User: What is the target, and where does the binder sit? The target sequence is: MPITHIVLFALAPSSTAEAQQALAARFLALKDKCVKPDGSKYIKSLIGGKQTSPEGKGKGLQYGFVVEFETEEDRTYYLEKDAEHLAFAGGNGGLVTDACVFDFTPGEF
The starting design, a 68-residue minibinder, is: GLENMSEEEKNEYAPELSEILLALFKEARKYYELAEETGDPEIKKKYKRAEKRIEEVIEELLKYIKPF

Here is the predicted structure of the unmutated complex.
Amino acid sequence: MPITHIVLFALAPSSTAEAQQALAARFLALKDKCVKPDGSKYIKSLIGGKQTSPEGKGKGLQYGFVVEFETEEDRTYYLEKDAEHLAFAGGNGGLVTDACVFDFTPGEF
Amino acid sequence: GLENMSEEEKNEYAPELSEILLALFKEARKYYELAEETGDPEIKKKYKRAEKRIEEVIEELLKYIKPF
């Protein structure tokens, strides 16, 4: 079953715009860098952008990303085993001060 | 263990583990491909050892970060 994986970041107040944009570029690059051991890519879609909602309900979250997986198994690999994804998380924890994660299968309530 | 490290040491350690993880995965992919090409059981053993090392590094890294 397909999975939509939504990740929203709060960024360190002391961080520069350059550092924040580099972080975003690194996250977006995961679409092409994340591979299984056999070299196959498995991320169907990965998009993101900065917060622009005028409603004031953003809860301090400044960047958002939407990742699409074809299967729950692919999401499990991404979260638990993918070296590129985990190295991204391990190398950037200081800039990301909080995260909100929301996953769903499209159309399931 | 790493649990006794200062906050500053932890902040430096996670990037080091991340670099090790990427190097191990590159090695694992090399052995995976070579084992598929040759069918050599000794190469498959090298892949399995790299895979085990990757799992160990990931387990350690997850003590200090949460994936997203």

Advisor: The target is a stress-response A/B barrel domain-containing protein from Calocera, possibly just one domain of it. The site covers its helical stretch from Tyr77 to Gly91, the loop around Pro37, and strand residues including Val7 and Phe9. Every structure and outcome here is a model's prediction, plausible but untested by experiment.

User: What does methionine in place of the binder's Ile65 do?

Advisor: It is computed to be neutral, so the starting design remains the incumbent, the best so far. Ile65 rests against the target's Ala89 and Gly90. The longer methionine also reaches Leu86, with no evident benefit.

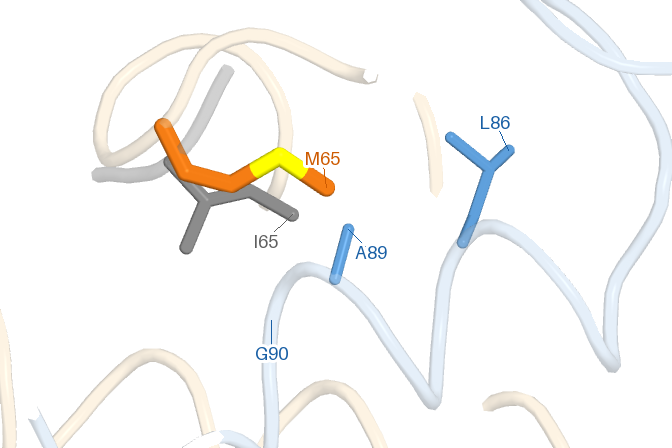
Methionine in place of Ile65 near the target's Leu86, Ala89 and Gly90, with the old side chain gray, the new one orange and target residues blue. Here and below, any dashes link polar atoms that lie close in one sampled model; the text follows the consensus of the predictions, so the two can differ.

User: What about methionine in place of both Leu22 and Ile65, with leucine in place of Pro67?

Advisor: This mutant is a far poorer predicted binder. Met22 keeps the target's Glu84 and Ala87 but loses Ala83, Met65 trades Gly90 for Leu86, and Leu67 settles against Leu79. The binder's Phe25 also leaves the target's Val35 and Pro37. Met65 is tolerated alone, so suspicion falls on the other mutations or the combination.

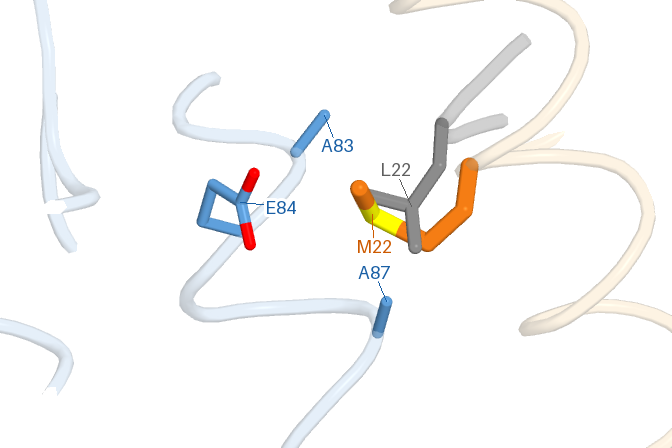
Methionine in place of Leu22, with the target's Ala83, Glu84 and Ala87.

User: And lysine in place of Ile58?

Advisor: That is computed to be strongly unfavorable. Like isoleucine, lysine lies against the target's Lys81 and Leu86, and it adds a hydrogen bond to the Lys81 backbone, while the binder's Phe25 loses the target's Pro37. A positive charge beside another lysine and a greasy leucine probably costs more than the bond repays.

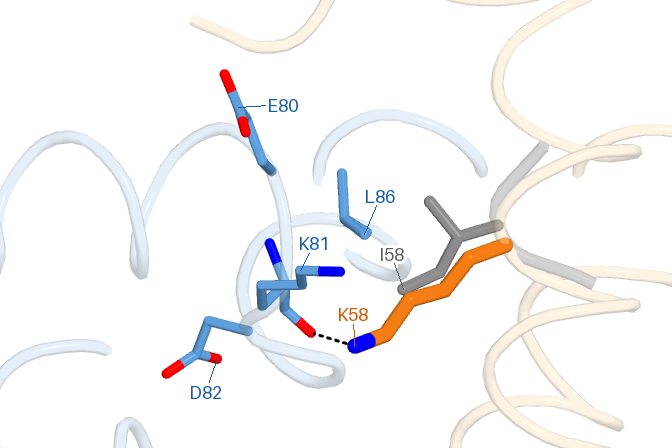
Lysine in place of Ile58, with the target's Glu80, Lys81, Asp82 and Leu86.

User: How does glycine in place of Ala14 fare?

Advisor: Predicted binding is about unchanged, and the incumbent stays. Alanine's methyl group touches the target's Gly90, which glycine only grazes, so that contact seems dispensable.

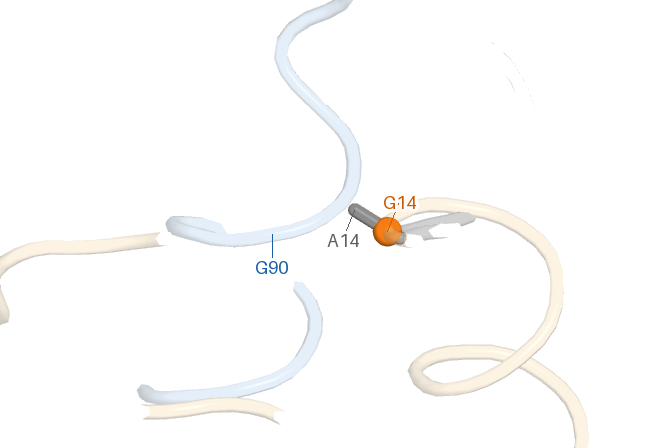
Glycine in place of Ala14, with the target's Gly90.

User: And glycine in place of Leu21?

Advisor: The mutant is a poorer predicted binder. Leucine covers the target's Ala83, whereas glycine hardly reaches it. The binder's Ala14 also loses the target's Gly90, and its Ser18 loses a hydrogen bond to the Ala87 backbone. Glycine likely leaves a gap and loosens the binder's first helix.

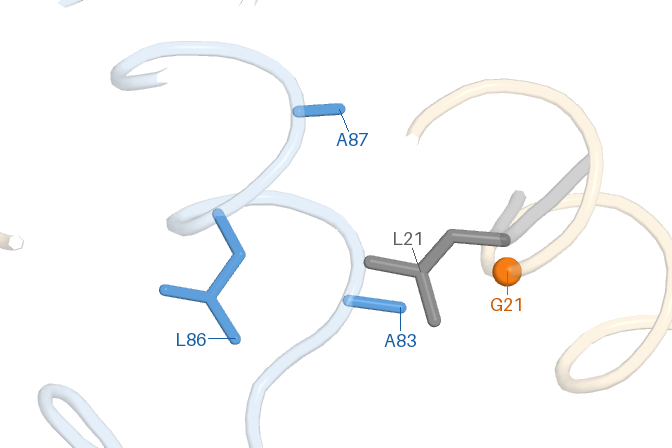
Glycine in place of Leu21, with the target's Ala83, Leu86 and Ala87.

User: Suppose we have tyrosine in place of Leu22, methionine in place of Tyr32 and isoleucine in place of Tyr47.

Advisor: Together they are computed to be very unfavorable. Tyr22 holds only the target's Ala87, giving up Ala83 and Glu84. Met32 loses the target's Pro37 and Asp38, Ile47 makes no lasting contact, and the binder's Phe25 slips off Pro37. Both the helix and loop patches suffer, so no single mutation can be blamed.

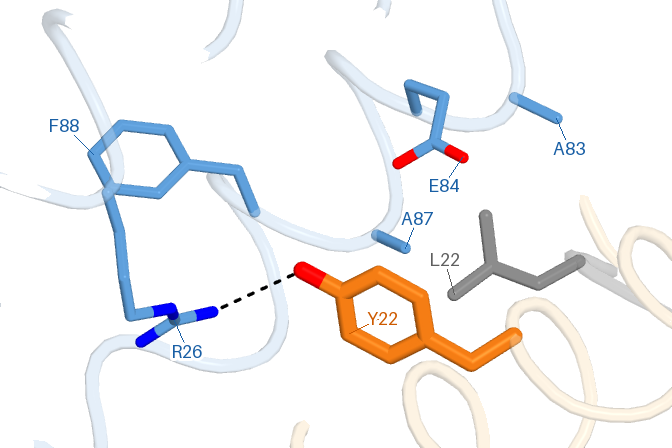
Tyrosine in place of Leu22, with the target's Arg26, Ala83, Glu84, Ala87 and Phe88.

User: What if tyrosine in place of Leu22 and methionine in place of Tyr32 come with arginine in place of Ile58?

Advisor: Again the result is a much poorer predicted binder. No reliable bound arrangement emerges, so there are no new contacts to read. Arginine may suit the target's Lys81 and Leu86 as badly as lysine does, but its effect isn't isolated.

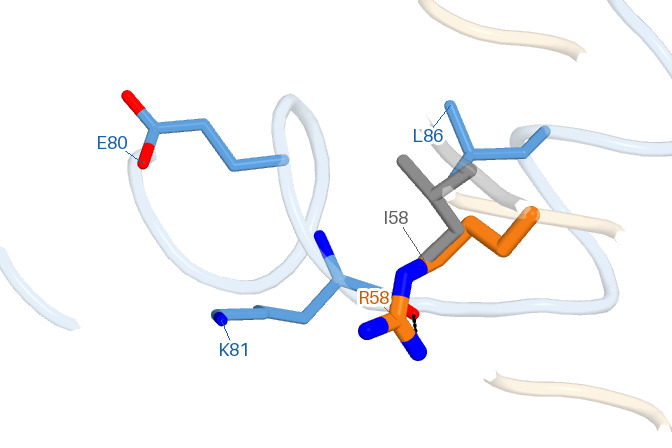
Arginine in place of Ile58, with the target's Glu80, Lys81 and Leu86.

User: What does phenylalanine in place of Leu21 do?

Advisor: It is computed to be highly unfavorable, and the binder's placement becomes uncertain. Since glycine also does worse, the space by the target's Ala83 seems to call for a medium-sized side chain, with a rigid ring probably too bulky.

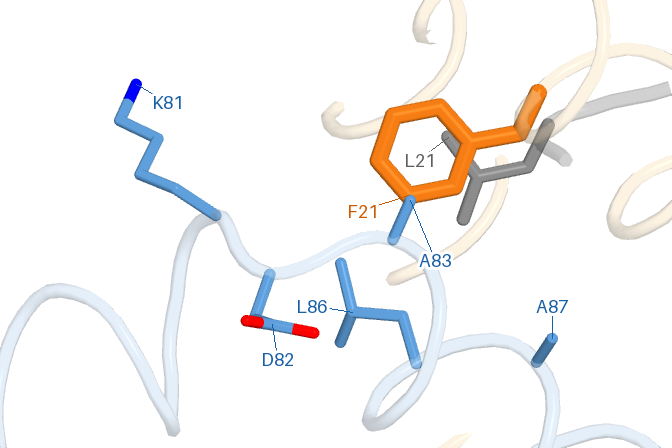
Phenylalanine in place of Leu21, with the target's Lys81, Asp82, Ala83, Leu86 and Ala87.

User: How about glutamine in place of Arg29, glutamate in place of Lys46 and tyrosine in place of Phe68?

Advisor: This mutant is a better predicted binder and becomes the incumbent. Tyr68 keeps phenylalanine's contacts with the target's Val7, Phe9, Phe88 and Ala89, and its backbone hydrogen bond to His85. It adds contact with Val96, a backbone hydrogen bond to His5 and a hydrogen bond to Asn92, suggesting that a ring with a polar tip suits this pocket. Gln29 still touches the target's Pro37 but lacks arginine's bond to that backbone, and position 46 has no stable target contact either way. The credit can't be divided among the mutations.

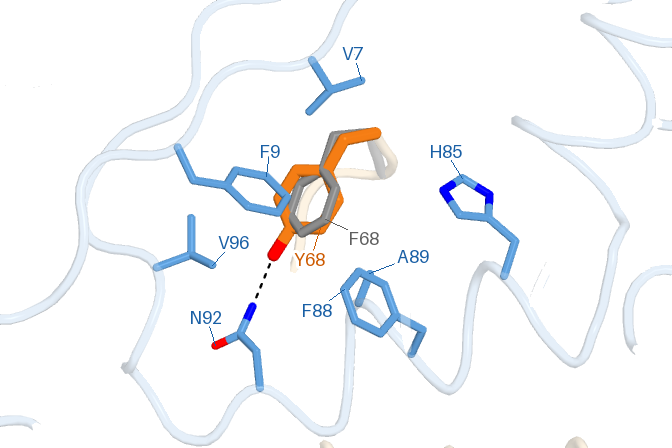
Tyrosine in place of Phe68, with the target's Val7, Phe9, His85, Phe88, Ala89, Asn92 and Val96.

User: From there, what about histidine in place of Phe25, arginine in place of Gln29 and phenylalanine in place of Tyr68?

Advisor: The set is computed to be roughly neutral and isn't carried forward. His25 leaves the target's Val35 and Pro37, keeps Ala83 and gains Glu84. Arg29 regains its bond to the Pro37 backbone, while Phe68 loses Asn92, Val96 and the His85 bond. New hydrogen bonds from the binder's Ser18 to the target's Ala87 and Gly91 backbones may compensate. Still, this cautions against crediting the earlier gain to tyrosine alone.

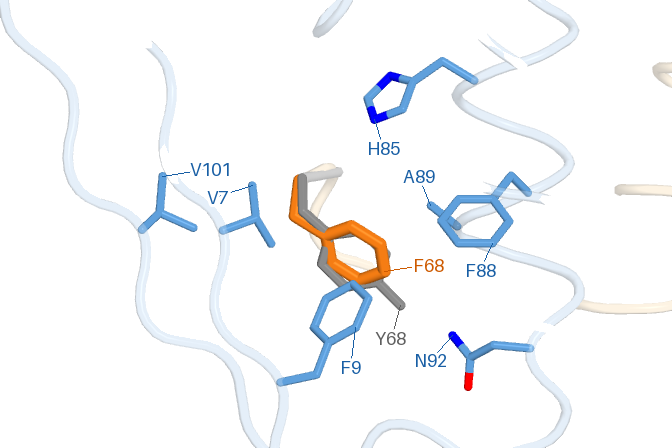
Phenylalanine in place of Tyr68, with the target's Val7, Phe9, His85, Phe88, Ala89, Asn92 and Val101.

User: And phenylalanine in place of Tyr47?

Advisor: The predicted effect is negligible, so tyrosine stays. Either ring lies against the target's Pro37, and the hydroxyl appears to add little.

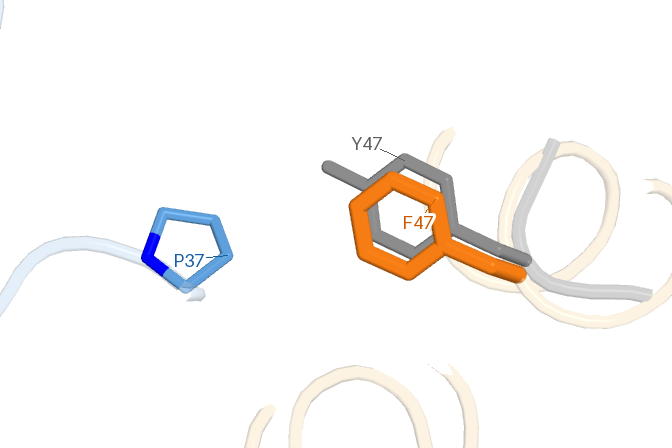
Phenylalanine in place of Tyr47, with the target's Pro37.

User: What happens with tyrosine in place of Leu21, proline in place of Leu22 and isoleucine in place of Pro67?

Advisor: The mutant is a far poorer predicted binder, with no dependable docking position. The original leucines cover the target's Ala83, Glu84 and Ala87, and Pro67 now touches Leu79. Tyrosine may crowd the interface, and proline within a helix tends to break it, though neither effect is isolated.

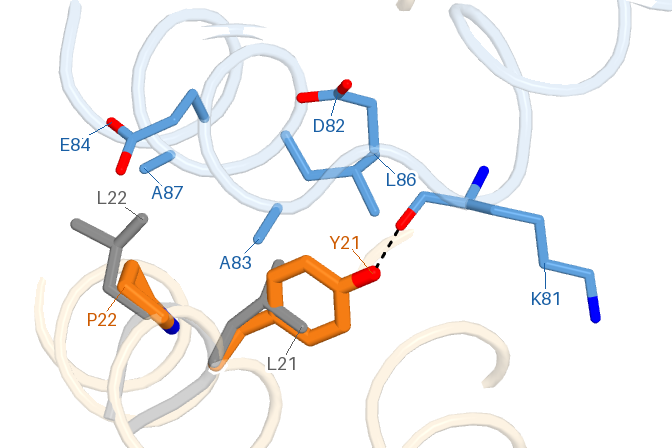
Tyrosine in place of Leu21 and proline in place of Leu22, with the target's Lys81 through Glu84, Leu86 and Ala87.

User: And asparagine in place of Leu61?

Advisor: That mutation alone is computed to be severely unfavorable, leaving the complex ill defined. Leu61 sits against the target's Leu86, and a shorter, polar amide presumably can't replace that hydrophobic pairing.

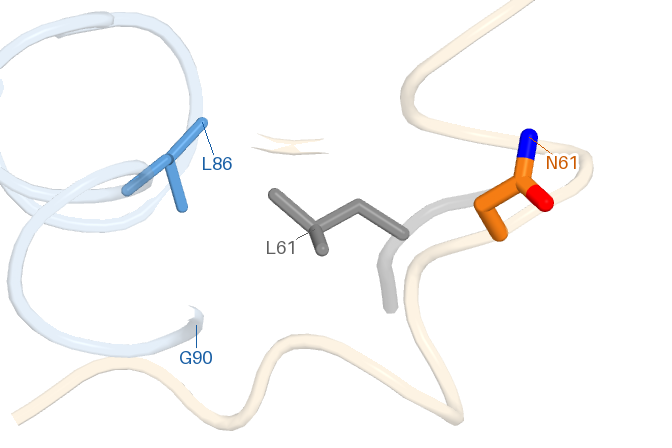
Asparagine in place of Leu61, with the target's Leu86 and Gly90.

User: How about glutamine in place of Phe25, aspartate in place of Leu61 and histidine in place of Pro67?

Advisor: This is a much poorer predicted binder, also without a trustworthy placement. Polar groups replace nonpolar ones that face the target's Val35, Pro37, Ala83, Leu86 and Leu79. Given the asparagine result, Asp61 might suffice to explain it, but the others may contribute.

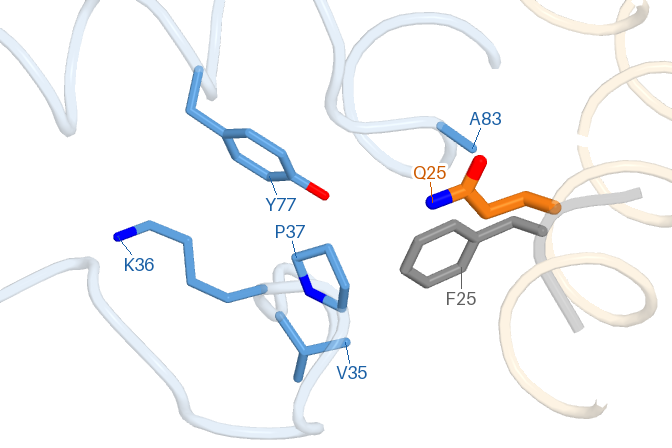
Glutamine in place of Phe25, with the target's Val35, Lys36, Pro37, Tyr77 and Ala83.

User: What does alanine in place of Pro15 do?

Advisor: It is computed to be favorable, and this mutant is the new incumbent. Proline only brushes the target's Gly90, whereas Ala15 forms a backbone-to-backbone hydrogen bond with it. The binder's Asn11 also meets the target's Gly93. Proline has no backbone NH to donate, so restoring that group, and perhaps regularizing the helix, is a likely explanation.

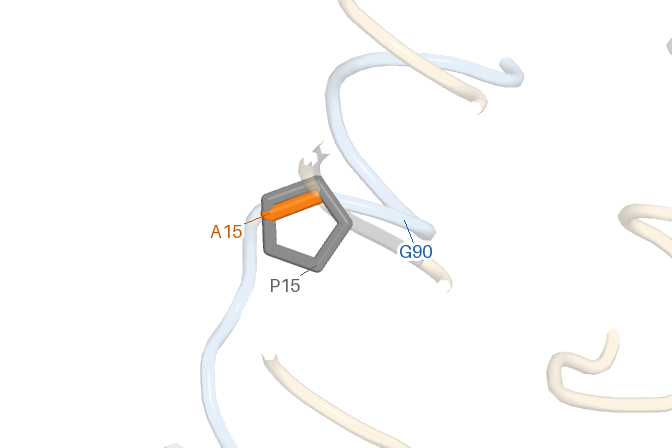
Alanine in place of Pro15, with the target's Gly90.

User: Then what about histidine in place of Phe25, glycine in place of Glu33 and arginine in place of Lys45?

Advisor: Predicted binding stays level, and the incumbent holds. His25 again exchanges the target's Val35 and Pro37 for Glu84 while keeping Ala83. Positions 33 and 45 of the binder make no lasting target contact before or after. Histidine's flat ring seems an adequate substitute here.

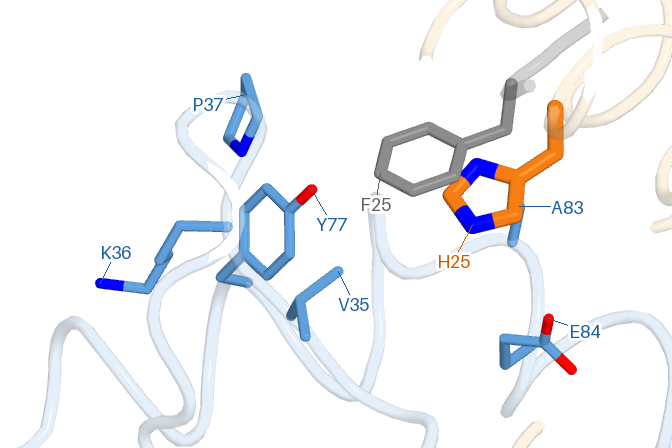
Histidine in place of Phe25, with the target's Val35, Lys36, Pro37, Tyr77, Ala83 and Glu84.

User: And arginine in place of Gln29, phenylalanine in place of Tyr32 and alanine in place of Lys66?

Advisor: These are computed to be neutral together and aren't kept. Arg29 restores the hydrogen bond to the target's Pro37 backbone, Phe32 covers Pro37 and Asp38 as tyrosine does, and position 66 only skims Ala89 either way. The ring at 32 seems to matter more than its hydroxyl.

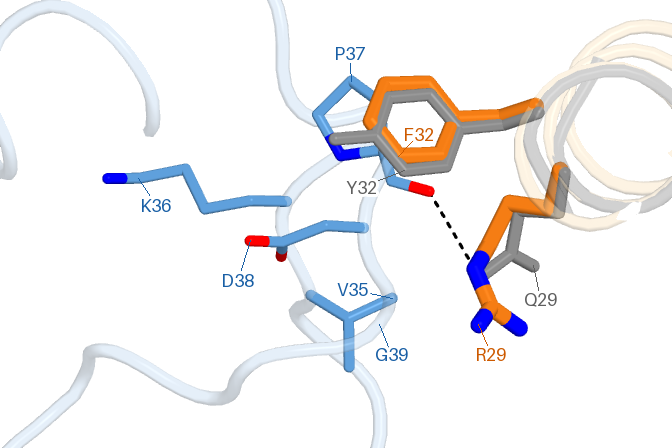
Arginine in place of Gln29 and phenylalanine in place of Tyr32, with the target's Val35 through Gly39.

User: What about arginine in place of Tyr47, glutamate in place of Leu61 and methionine in place of Ile65?

Advisor: The combination is computed to be strongly unfavorable. Arg47 loses the target's Pro37, and Glu61 scarcely reaches Leu86, although Met65 spreads over Leu86, Ala89 and Gly90. The bond between the binder's Ala15 and the target's Gly90 also disappears. Glu61 is a likely culprit, since every mutant with a polar residue there does badly, but it isn't isolated.

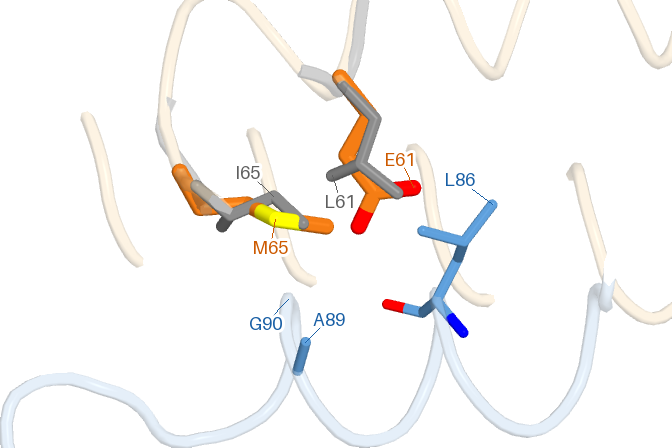
Methionine in place of Ile65 and glutamate in place of Leu61, with the target's Leu86, Ala89 and Gly90.

User: And threonine in place of Ser6?

Advisor: No real change is predicted, so serine stays. This binder loop position makes no steady contact with the target as either residue.

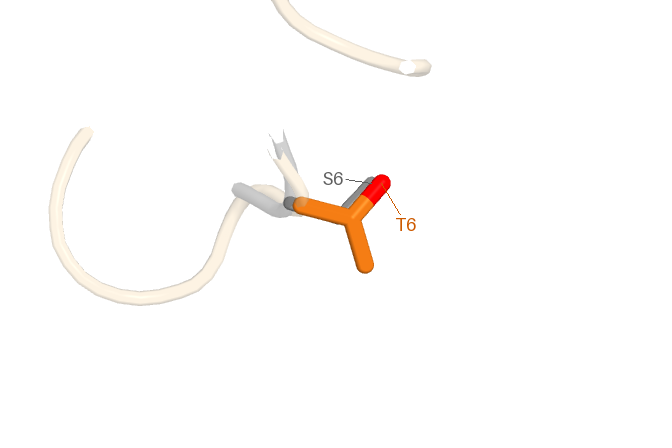
Threonine in place of Ser6, with no target residue close enough to be drawn.

User: Which design is best overall, and what does this target want?

Advisor: The best carries Ala15, Gln29, Glu46 and Tyr68. It is a far better predicted binder than the start, with a confidently modelled interface. Its sequence is: GLENMSEEEKNEYAAELSEILLALFKEAQKYYELAEETGDPEIKKEYKRAEKRIEEVIEELLKYIKPY

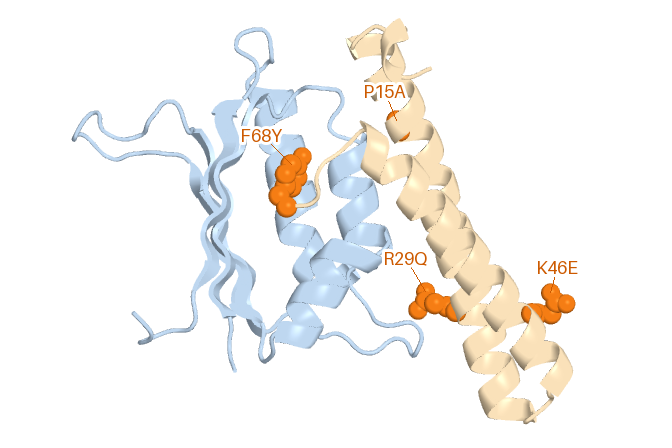
The whole final complex, with the target pale blue, the binder pale orange and side chains that differ from the start as orange spheres.

The predictions favor a hydrophobic face against the target's helix: leucine at binder positions 21 and 22 over Ala83 and Ala87, and isoleucine at 58 and leucine at 61 over Leu86. Isoleucine or methionine serves at 65. They also favor alanine at 15, whose backbone can bond to the target's Gly90.

Around the target's Pro37, rings at binder positions 25, 32 and 47 are a good default, with histidine tolerated at 25 and phenylalanine at 32 and 47. An aromatic residue at 68 fills the pocket by the target's Val7, Phe9 and Phe88, where tyrosine adds polar contacts of uncertain value.

The predictions argue against glycine or a large ring at 21, lysine at 58, polar residues at 61 and proline at 15. Replacing Leu22 or Pro67 also looks risky, though those mutations appear only in combinations.